Our target is the AraC effector-binding domain-containing protein from Actinomycetota, and the binder is a nanobody. Residues are numbered sequentially along each chain as shown.

Target: MQDYEVHEESRIAQVTAVVRSTLAVEEIGPWLKKSYGDIDRVLSERQAGPTGPPFARYRMLGGGRFEIEAGFPTTSPIDPVGDVGPSELPGGQVAVTVHVGPYDAMEPAYKALETWVNEHGGKVGDPWEVYFSDPSTDPAGWRTEIVQPFRPAEPELPAGDGR

Starting nanobody: DVQLVESGGGLVQPGGSLRLSCAASGRTVSEYAWGWFRQAPGKEREFVVAISASGRILDAVSLEGRFTISRDNAKNTVYLQINSLRPEDTAVYYCASFSSGGFYPGSLLNSEFYWGQGTLVTVSS

The predicted pose of the binder on its target:
């Protein structure tokens, strides 16, 4: 059983290139694969290669529907090309954990993250996943970062102040 | 080879209750996520409720808690309890197996859904 360590970070807003959609749960997988391909093509054609790994930011809307933002970080906002356009991952306080292994075993990571956030404040905004591993590699070694923006409980945590 | 066989549909009166069953083979029910969907005549298939491998429930807000998913690991079976049935609940109900234990984007990225053939629920007014 994997143990999950959750830690707090202060993040700077990250400019991204994304495709967005509202989807039923069964549509998400194929759409993500297509979306990453489309974005990769756009960035390659512009020689504006990503500055980091792909991500998916999401919000559950109820009724089995999700608002999804699939993307890559970039240095600066891109001009829109078809469905690909500029966006931003929010800065501020986030709770972070890393899942090692196949994607189908991530539920305990989310539970650890939720428990930590409830003990240290409350959720703010939509979570996202960052996929560090090439899907052609051994799934046992895959690394997925899970990020949840949160509002710290009083008093404010002074992680970066004066340091 | 994943196979899902739904049963328990039928004709019911408004206000009644039904329990639908989904007998699964080829996957261990406790290791995957499972969902119920429905398709009314002339409409798109819509999500009803799902349960993750860890027991987290995702349900449709508009259904007011009338639909409850559960599992029996010993029988390798997923259930849908439908209460306070209304004429608008008339539909073919489908069980679905996710290829993963959860509903998060990563867990759906390489997922292949398996679907049953459906069971008809008719609520006559």
């Amino acid at each position: 059983m994997q143990d999950y360590e959750v830690h707090e970070e202060s993040r700077i807003a990250q400019v991204t290139a994304v495709v967005r959609s509202t989807l039923a749960v069964e549509e998400i997988g194929p759409w993500l694969k297509k979306s990453y391909g489309d974005i990769d093509r756009v960035l390659s054609e512009r020689q504006a290669g990503p500055t980091g790994p792909p991500f998916a930011r999401y919000r559950m809307l109820g009724g089995g529907r999700f608002e999804i933002e699939a993307g890559f970080p970039t240095t600066s906002p891109i001009d829109p090309v078809g469905d690909v356009g500029p966006s931003e991952l929010p800065g501020g306080q986030v709770a972070v954990t890393v899942h090692v292994g196949p994607y189908d075993a991530m539920e305990p990571a989310y539970k650890a993250l939720e428990t930590w956030v409830n003990e240290h404040g409350g959720k703010v905004g939509d979570p996202w996943e960052v996929y560090f591993s090439d899907p052609s590699t051994d799934p046992a070694g895959w690394r997925t970062e899970i990020v949840q923006p949160f509002r710290p409980a009083e008093p404010e945590l002074p992680a970066g102040d004066g340091r | 080879d994943v196979q899902l066989v739904e049963s328990g549909g039928g004709l019911v009166q408004p206000g009644g209750s039904l329990r639908l069953s989904c007998a699964a083979s080829g996957r261990t029910v406790s290791e995957y996520a499972w969902g119920w969907f429905r398709q009314a005549p002339g409409k798109e298939r819509e999500f009803v409720v799902a349960i993750s491998a860890s027991g987290r429930i995702l349900d449709a807000v508009s259904l007011e808690g009338r639909f409850t998913i559960s599992r029996d690991n010993a029988k390798n079976t997923v259930y849908l309890q439908i209460n306070s049935l209304r004429p608008e609940d008339t539909a073919v109900y489908y069980c679905a197996s996710f290829s993963s234990g959860g509903f998060y984007p990563g867990s759906l990225l390489n997922s292949e859904f398996y679907w049953g053939q459906g069971t008809l629920v008719t609520v006559s007014s």

Every structure and every verdict on binding below is computed by a model; nothing is measured.

## Trial 1: S54G and F98W

We begin with the starting design as the parent, meaning the best design so far. Ser54, in the binder's CDR2, hydrogen-bonds to the target's Glu107. Phe98, in CDR3, rests on the target's Val25. Now evaluate S54G with F98W: better binder, worse binder, or equivalent?

A better binder, by prediction, and it becomes the new parent. Gly54 still reaches Glu107, now through its backbone, while Trp98 only grazes Val25. Elsewhere in CDR3, Ser100 gains a hydrogen bond to the backbone of the target's Asp104, and Phe103 settles against Phe66. The gain may come from those neighbors more than from the edited side chains, but the two edits can't be separated.

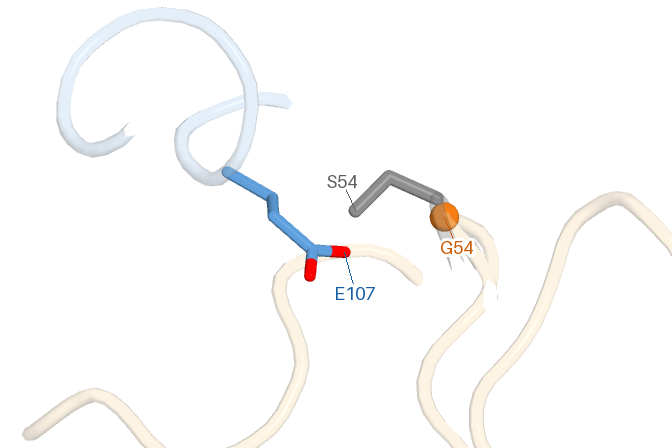
Close-up of S54G near the target's Glu107, with the old side chain gray, the new one orange and the target's residues blue. Each close-up shows one of several predicted models, with close polar atoms joined by dashes; some don't hold up in repeat predictions, and the text doesn't count them.

## Trial 2: S99K and G101S

Both positions are in CDR3, facing the target's Asp104. Ser99 touches it lightly, and Gly101 shares a backbone-to-backbone hydrogen bond with it. What's the predicted binding outcome of S99K plus G101S?

A large reduction, so the parent stays. The model can't place this variant with confidence, which leaves no new contacts to read. Nor do the old ones explain the result: a positive lysine near a negative aspartate ought to be a fair match.

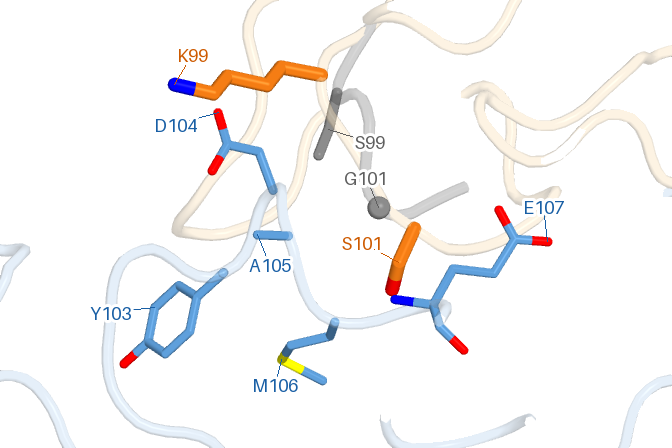
S99K and G101S laid onto the parent's pose, with the target's Tyr103, Asp104 and Glu107 among the residues drawn.

## Trial 3: S100T and L109S

Stay in CDR3. The side chain of Ser100 hydrogen-bonds to the backbone of Asp104, and Leu109 nestles against the target's Leu32 and Tyr103. Rate S100T with L109S: helps, hurts, or neutral?

It hurts, and badly, according to the prediction; the parent is unchanged. Again the variant has no pose we can trust. A likely contributor is L109S, since a small polar serine can't replace leucine's nonpolar bulk against Leu32. The share owed to S100T stays unknown.

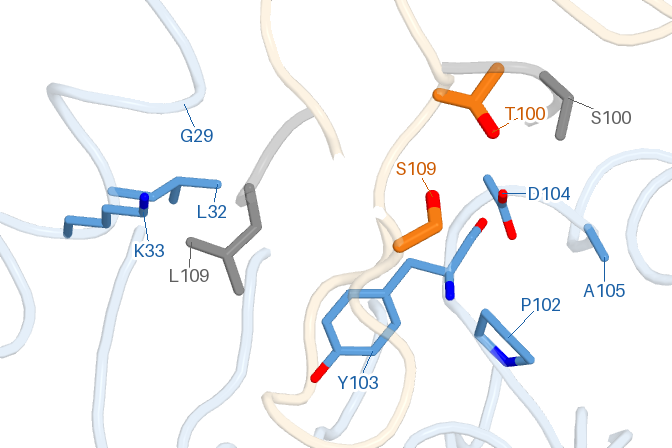
S100T and L109S laid onto the parent's pose, near the target's Leu32, Lys33, Tyr103 and Asp104.

## Trial 4: W34F, S99K and G101S

Here is the pair from trial 2 again, with a third edit. Trp34 sits in CDR1 and has no steady contact with the target. Ser99 and Gly101 face Asp104 as before. A short answer, if you would be so kind: what is the expected effect of W34F, S99K and G101S together?

Expected to diminish binding, by a wide margin, so the parent holds. The model offers no reliable placement here either. Since S99K and G101S already fare this badly without W34F, the trial tells us little about Trp34 itself, except that changing it doesn't rescue the pair.

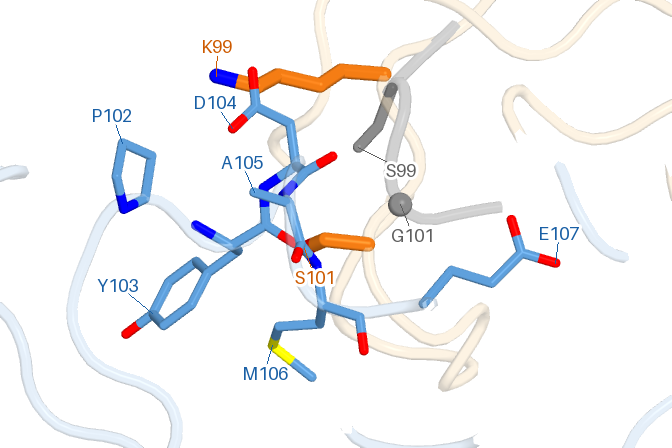
S99K and G101S from the triple edit, laid onto the parent's pose near the target's Tyr103, Asp104 and Glu107.

## Trial 5: Y104F and G106V

Now the middle of CDR3. Tyr104 lies against four target residues: Tyr58, Met60, Glu107 and Tyr110. Gly106 uses its backbone to hydrogen-bond with Glu129 and Tyr131. Does the variant with Y104F and G106V outperform the parent at predicted binding?

No, it underperforms by a large margin, and the parent is kept. Its modelled pose is too uncertain to show what replaces those contacts. One inference is that valine's added bulk disturbs a spot where glycine lets the backbone come close. Y104F may matter too; the pair doesn't say.

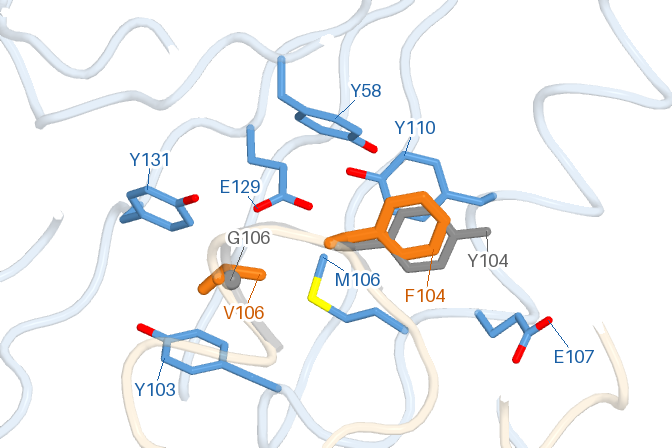
Close-up of Y104F and G106V beside the target's Tyr58, Glu107, Tyr110, Glu129 and Tyr131.

## Trial 6: G106P and L109F

Gly106 returns, with its backbone hydrogen bonds to Glu129 and Tyr131. So does Leu109, against Leu32 and Tyr103. Evaluate G106P with L109F: better binder, worse binder, or equivalent?

A much worse binder, by prediction; the parent survives. The new contacts can't be read with any assurance. Proline is rigid and can't make every backbone hydrogen bond that glycine can, which probably costs something at 106. L109F stays nonpolar but brings a larger ring, and its own effect is not isolated.

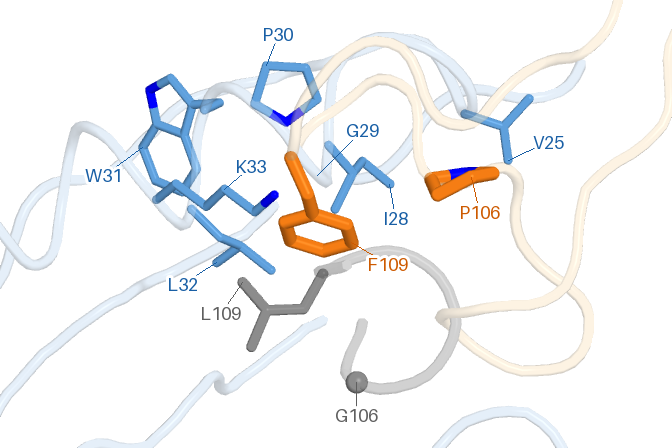
G106P and L109F laid onto the parent's pose, near the target's Val25, Ile28, Leu32 and Lys33.

## Trial 7: P105I and F113V

Pro105, in CDR3, fits against the target's Ala56, Tyr58 and Glu129. Phe113, near the end of the same loop, covers Val25 and Glu26. Both replacements are nonpolar. So what's the predicted outcome of P105I and F113V?

A reduction, and a large one, so we keep the parent. The model gives no dependable pose. Staying nonpolar is evidently not enough for this pair. Valine is smaller than phenylalanine and has no ring, so it probably covers Val25 and Glu26 less well, though P105I could be just as much to blame.

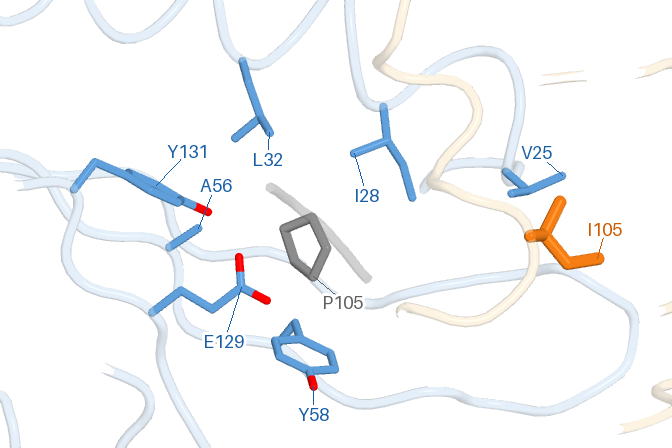
P105I laid onto the parent's pose, near the target's Ala56, Tyr58 and Glu129.

## Trial 8: F103W, S107K and F113L

Three edits, all in CDR3. Phe103 leans on the target's Phe66, Ser107 brushes Tyr103 and Met106, and Phe113 covers Val25 and Glu26. Rate F103W, S107K and F113L as a set: helps, hurts, or neutral?

Predicted to hurt, severely; the parent remains. With no trustworthy placement, we can't see where the new side chains go. Leucine at 113 keeps the nonpolar character but loses the aromatic ring, a plausible cost. The bulkier tryptophan and the charged lysine are suspects too, and nothing here separates the three.

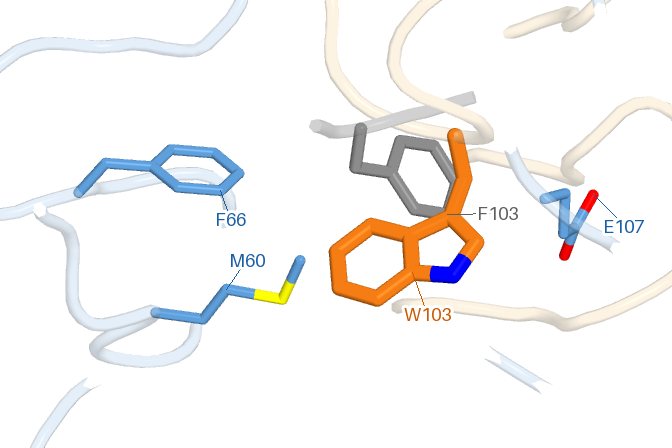
F103W laid onto the parent's pose, near the target's Met60, Phe66 and Glu107.

## Trial 9: S100G and S107T

Ser100 hydrogen-bonds through its side chain to the backbone of Asp104. Ser107 only skims Tyr103 and Met106. Briefly, please: what is the expected effect on binding of S100G together with S107T?

Expected to have almost no effect, so the parent stays in place. Gly100 now makes just slight contact with Tyr103 and Asp104, and Gly101 loses its backbone hydrogen bond to Asp104. In exchange, Thr107 rests firmly on Tyr103 and Met106. Threonine's extra bulk may roughly offset the lost hydrogen bonds.

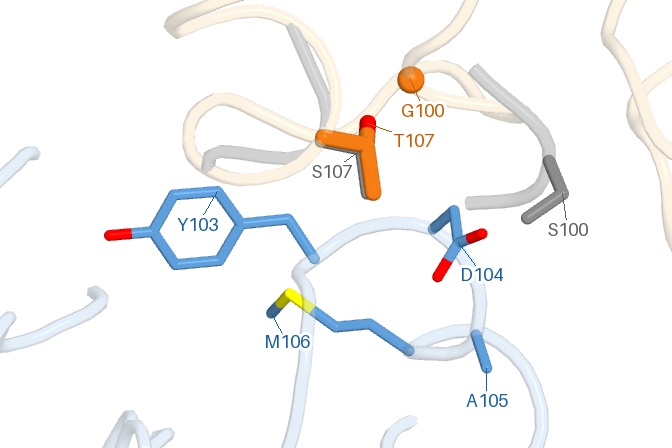
Close-up of S100G and S107T beside the target's Tyr103, Asp104 and Met106.

## Trial 10: R56S, G101R and L108F

Arg56, in CDR2, lies along the target's Met60. In CDR3, Gly101 shares its backbone hydrogen bond with Asp104, and Leu108 sits on Val25 and Ile28. Does the variant with R56S, G101R and L108F outperform the parent?

No, the prediction has them performing about alike, and the parent is kept. Ser56 hydrogen-bonds to Glu107. Arg101 keeps the backbone bond and adds side-chain contact with Asp104, its opposite in charge. Phe108 covers the same two residues as leucine did. Ser99 and Tyr104 gain hydrogen bonds, while Ser52, Gly54 and Ser100 lose theirs, so gains and losses seem to balance.

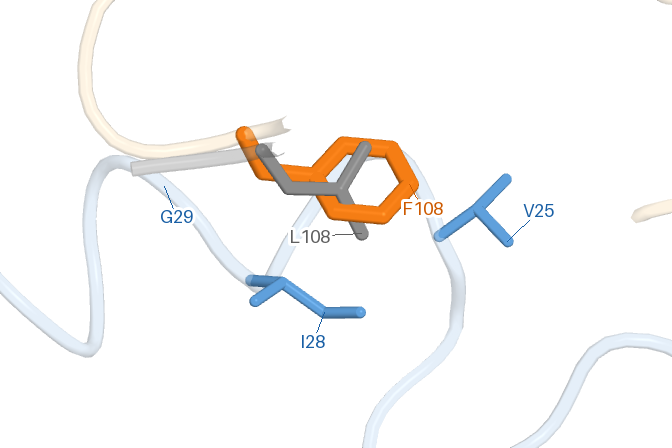
Close-up of L108F against the target's Val25, Ile28 and Gly29.

## Trial 11: D59T and L109K

Asp59, in CDR2, forms a backbone-to-backbone hydrogen bond with the target's Gly63. Leu109 is in its usual place against Leu32 and Tyr103. Evaluate D59T with L109K: better binder, worse binder, or equivalent?

Worse, and by a long way, in the prediction. The parent stands. The model isn't sure of the pose, and the contacts don't settle the cause: threonine could in principle keep a backbone bond, and no variant tests L109K alone.

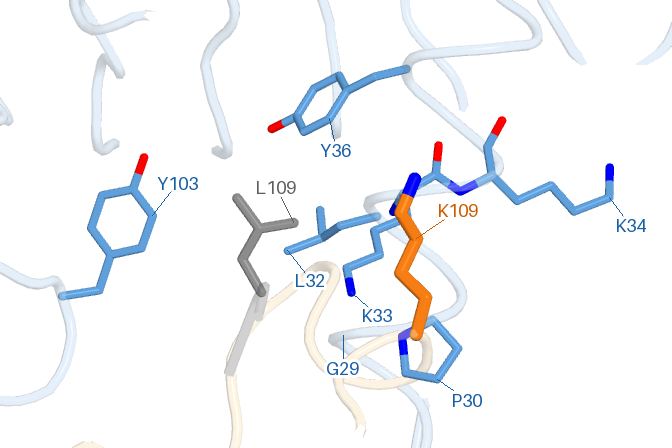
L109K laid onto the parent's pose, near the target's Leu32, Lys33, Lys34 and Tyr103.

## Trial 12: Y104E and L109R

Two CDR3 residues with broad contacts both become charged. Tyr104 touches Tyr58, Met60, Glu107 and Tyr110; Leu109 touches Leu32 and Tyr103. What's the predicted binding outcome of Y104E and L109R?

No meaningful shift, so the parent carries on. Glu104 keeps only Tyr110. Arg109, however, holds Leu32 and Tyr103, reaches Tyr131 as well, and hydrogen-bonds to Tyr103. Ser100 and Gly101 lose their hydrogen bonds to Asp104, and Pro105 lets go of Glu129. Arginine is long and can both pack and hydrogen-bond, which may pay for the losses.

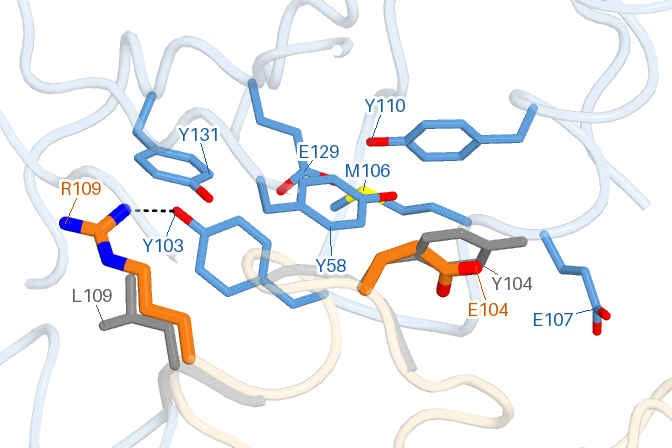
Close-up of Y104E and L109R beside the target's Tyr103, Glu107, Tyr110 and Tyr131.

## Trial 13: S99K and S100D

S99K comes back with a different partner. Ser99 touches Asp104 lightly, and the side chain of Ser100 hydrogen-bonds to that residue's backbone. Rate S99K with S100D: helps, hurts, or neutral?

It helps, by prediction, and this variant becomes the parent. Lys99 now lies against Asp104, while Asp100 barely meets it and the old hydrogen bond is gone. Gly54 also loses its bond to Glu107. Attraction between lysine and Asp104 is the likely benefit. S99K has twice been part of a failing set, though, so its company seems to matter.

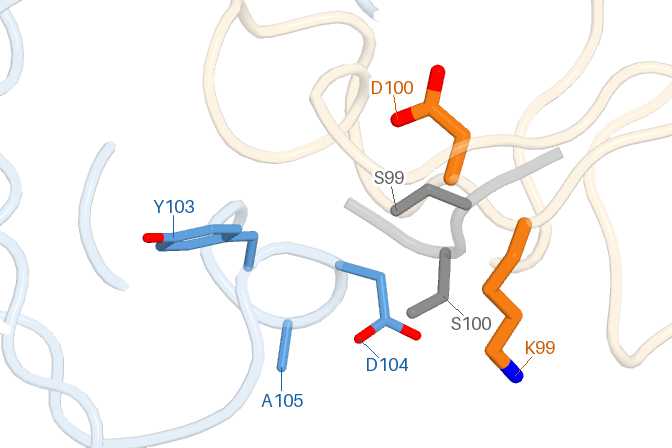
Close-up of S99K and S100D beside the target's Tyr103, Asp104 and Ala105.

## Trial 14: R56M and D100L

In this parent, Arg56 makes only light contact with Met60 and Glu107, and Asp100 only light contact with Asp104. With so little to lose, what is the expected effect of R56M and D100L on binding?

Expected to diminish it greatly, so the parent is retained. No pose emerges with confidence. Both edits put a nonpolar side chain where a charged one stood, next to acidic target residues, and that is probably a poor match. Which edit costs more is unknown.

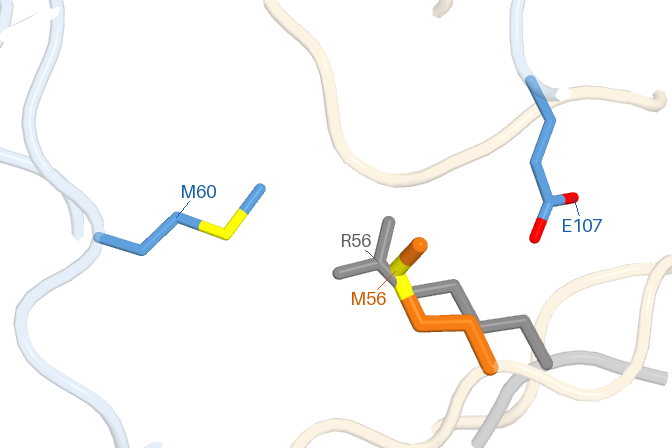
Close-up of R56M beside the target's Met60 and Glu107.

## Trial 15: K99Q, N110A and F113Y

Lys99 lies against Asp104, Asn110 hydrogen-bonds to the target's Lys33, and Phe113 covers Glu26. All three are in CDR3. Does the variant with K99Q, N110A and F113Y outperform the parent?

No, it is predicted to underperform by a large margin, and the parent remains. The modelled placement is unreliable. Glutamine gives up the positive charge facing Asp104, which fits a loss, though perhaps not one this big. The other two edits may well contribute.

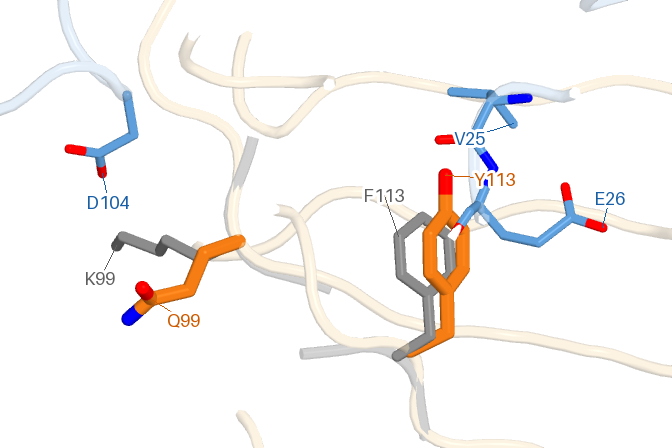
K99Q and F113Y laid onto the parent's pose, near the target's Val25, Glu26 and Asp104.

## Trial 16: G102Y and G106H

Two CDR3 glycines are edited. Gly102 just touches Glu107, and Gly106 makes its backbone hydrogen bonds to Glu129 and Tyr131. Evaluate G102Y with G106H: better binder, worse binder, or equivalent?

A far worse binder, the model predicts, and the parent is untouched. It finds no convincing pose. Large rings in place of glycine's single hydrogen probably crowd the loop, but we can't say at which of the two positions.

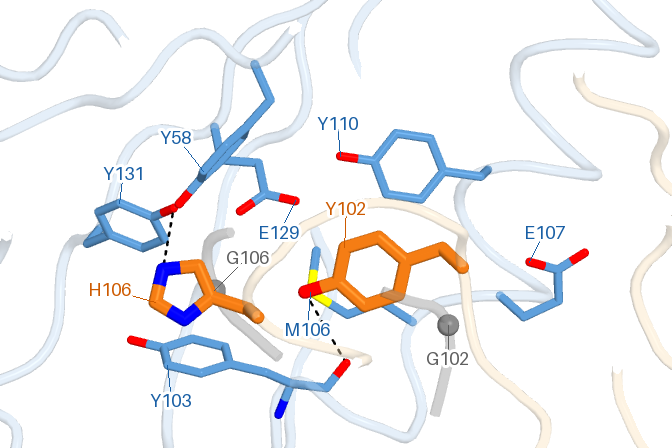
Close-up of G102Y and G106H beside the target's Glu107, Tyr110, Glu129 and Tyr131.

## Trial 17: Y104F and L109Y

One edit removes a hydroxyl, the other adds a ring that carries one. Tyr104 again covers Tyr58, Met60, Glu107 and Tyr110, and Leu109 covers Leu32 and Tyr103. What's the predicted outcome of Y104F with L109Y?

A steep reduction; the parent stays. The new contacts can't be trusted. Tyrosine's stiff ring is bulkier than leucine and may not fit against Leu32. Y104F keeps the ring and loses only the hydroxyl, and its part in the result isn't clear.

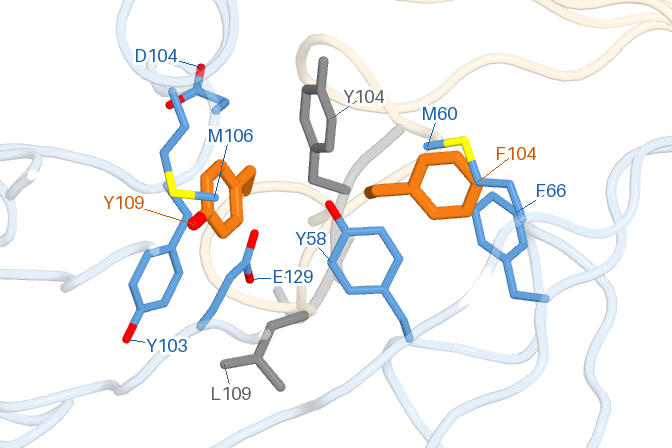
Y104F and L109Y laid onto the parent's pose, near the target's Tyr58, Met60, Tyr103 and Asp104.

## Trial 18: A53S, G101S and S111A

Ala53, in CDR2, and Ser111, in CDR3, have no steady contact with the target. Gly101 has its backbone hydrogen bond with Asp104. Rate A53S, G101S and S111A: helps, hurts, or neutral?

Predicted to help, and the variant becomes the parent. Ser101 now hydrogen-bonds through its side chain to the backbone of Asp104, something glycine can't do. Positions 53 and 111 still touch nothing steadily. Around them, Tyr104 gains a hydrogen bond to Glu107, Ser107 gains one to the backbone of Tyr103, and Asn110 rests on Tyr103. The serine at 101 is a plausible contributor, but the same edit sat in two failing sets before Lys99 and Asp100 were paired.

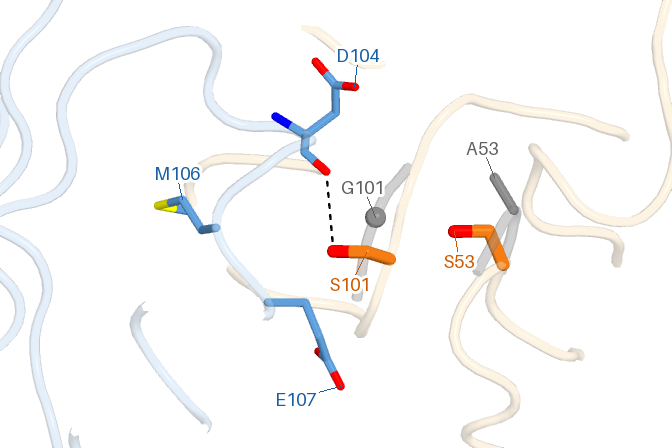
Close-up of A53S and G101S beside the target's Asp104, Met106 and Glu107.

## What this target wants

The last parent is the best design overall, predicted to be far better than the start, with a modelled interface of moderate confidence.

Final nanobody: DVQLVESGGGLVQPGGSLRLSCAASGRTVSEYAWGWFRQAPGKEREFVVAISSGGRILDAVSLEGRFTISRDNAKNTVYLQINSLRPEDTAVYYCASWKDSGFYPGSLLNAEFYWGQGTLVTVSS

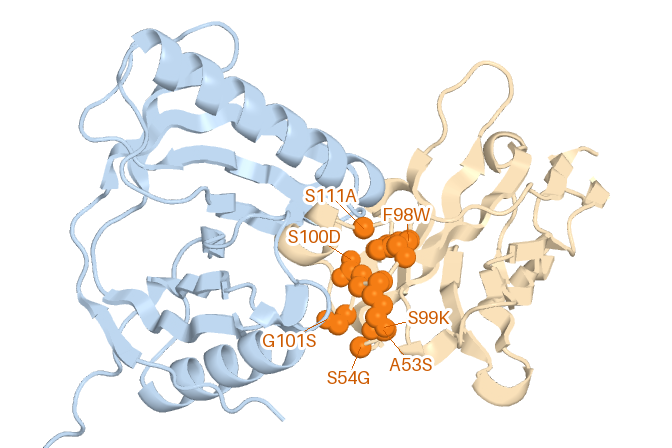
The whole final complex, target pale blue and binder pale orange, with the side chains that differ from the start shown as orange spheres.

So what do the predictions favor? First, nonpolar cover. Phe37, Phe47, Leu58, Leu108 and Phe113 lie over a patch that includes the target's Val25, Glu26, Ile28 and Phe66. Position 108 accepts leucine or phenylalanine. At 113, valine, leucine and tyrosine each appear only in failing sets, so phenylalanine is the safe choice.

Second, a well-fitted CDR3 center. Keep Gly106, whose backbone bonds to Glu129 and Tyr131; valine, proline and histidine there all belong to failing sets. Keep Pro105 beside it. Leu109 suits Leu32 and Tyr103: serine, phenylalanine, lysine and tyrosine all come with large losses, and only arginine, paired with Y104E, holds level. Tyr104 is best left alone, since phenylalanine fails in both of its pairings.

Third, polar or positively charged partners for Asp104 and Glu107. Lys99 and Ser101 serve Asp104 in the final design, although both edits failed when first combined. At position 56, arginine or serine is a better bet than methionine.

Avoid bulk at the glycines and nonpolar side chains beside the acidic residues. And because nearly every edit here came with company, treat each of these as a lean, not a law.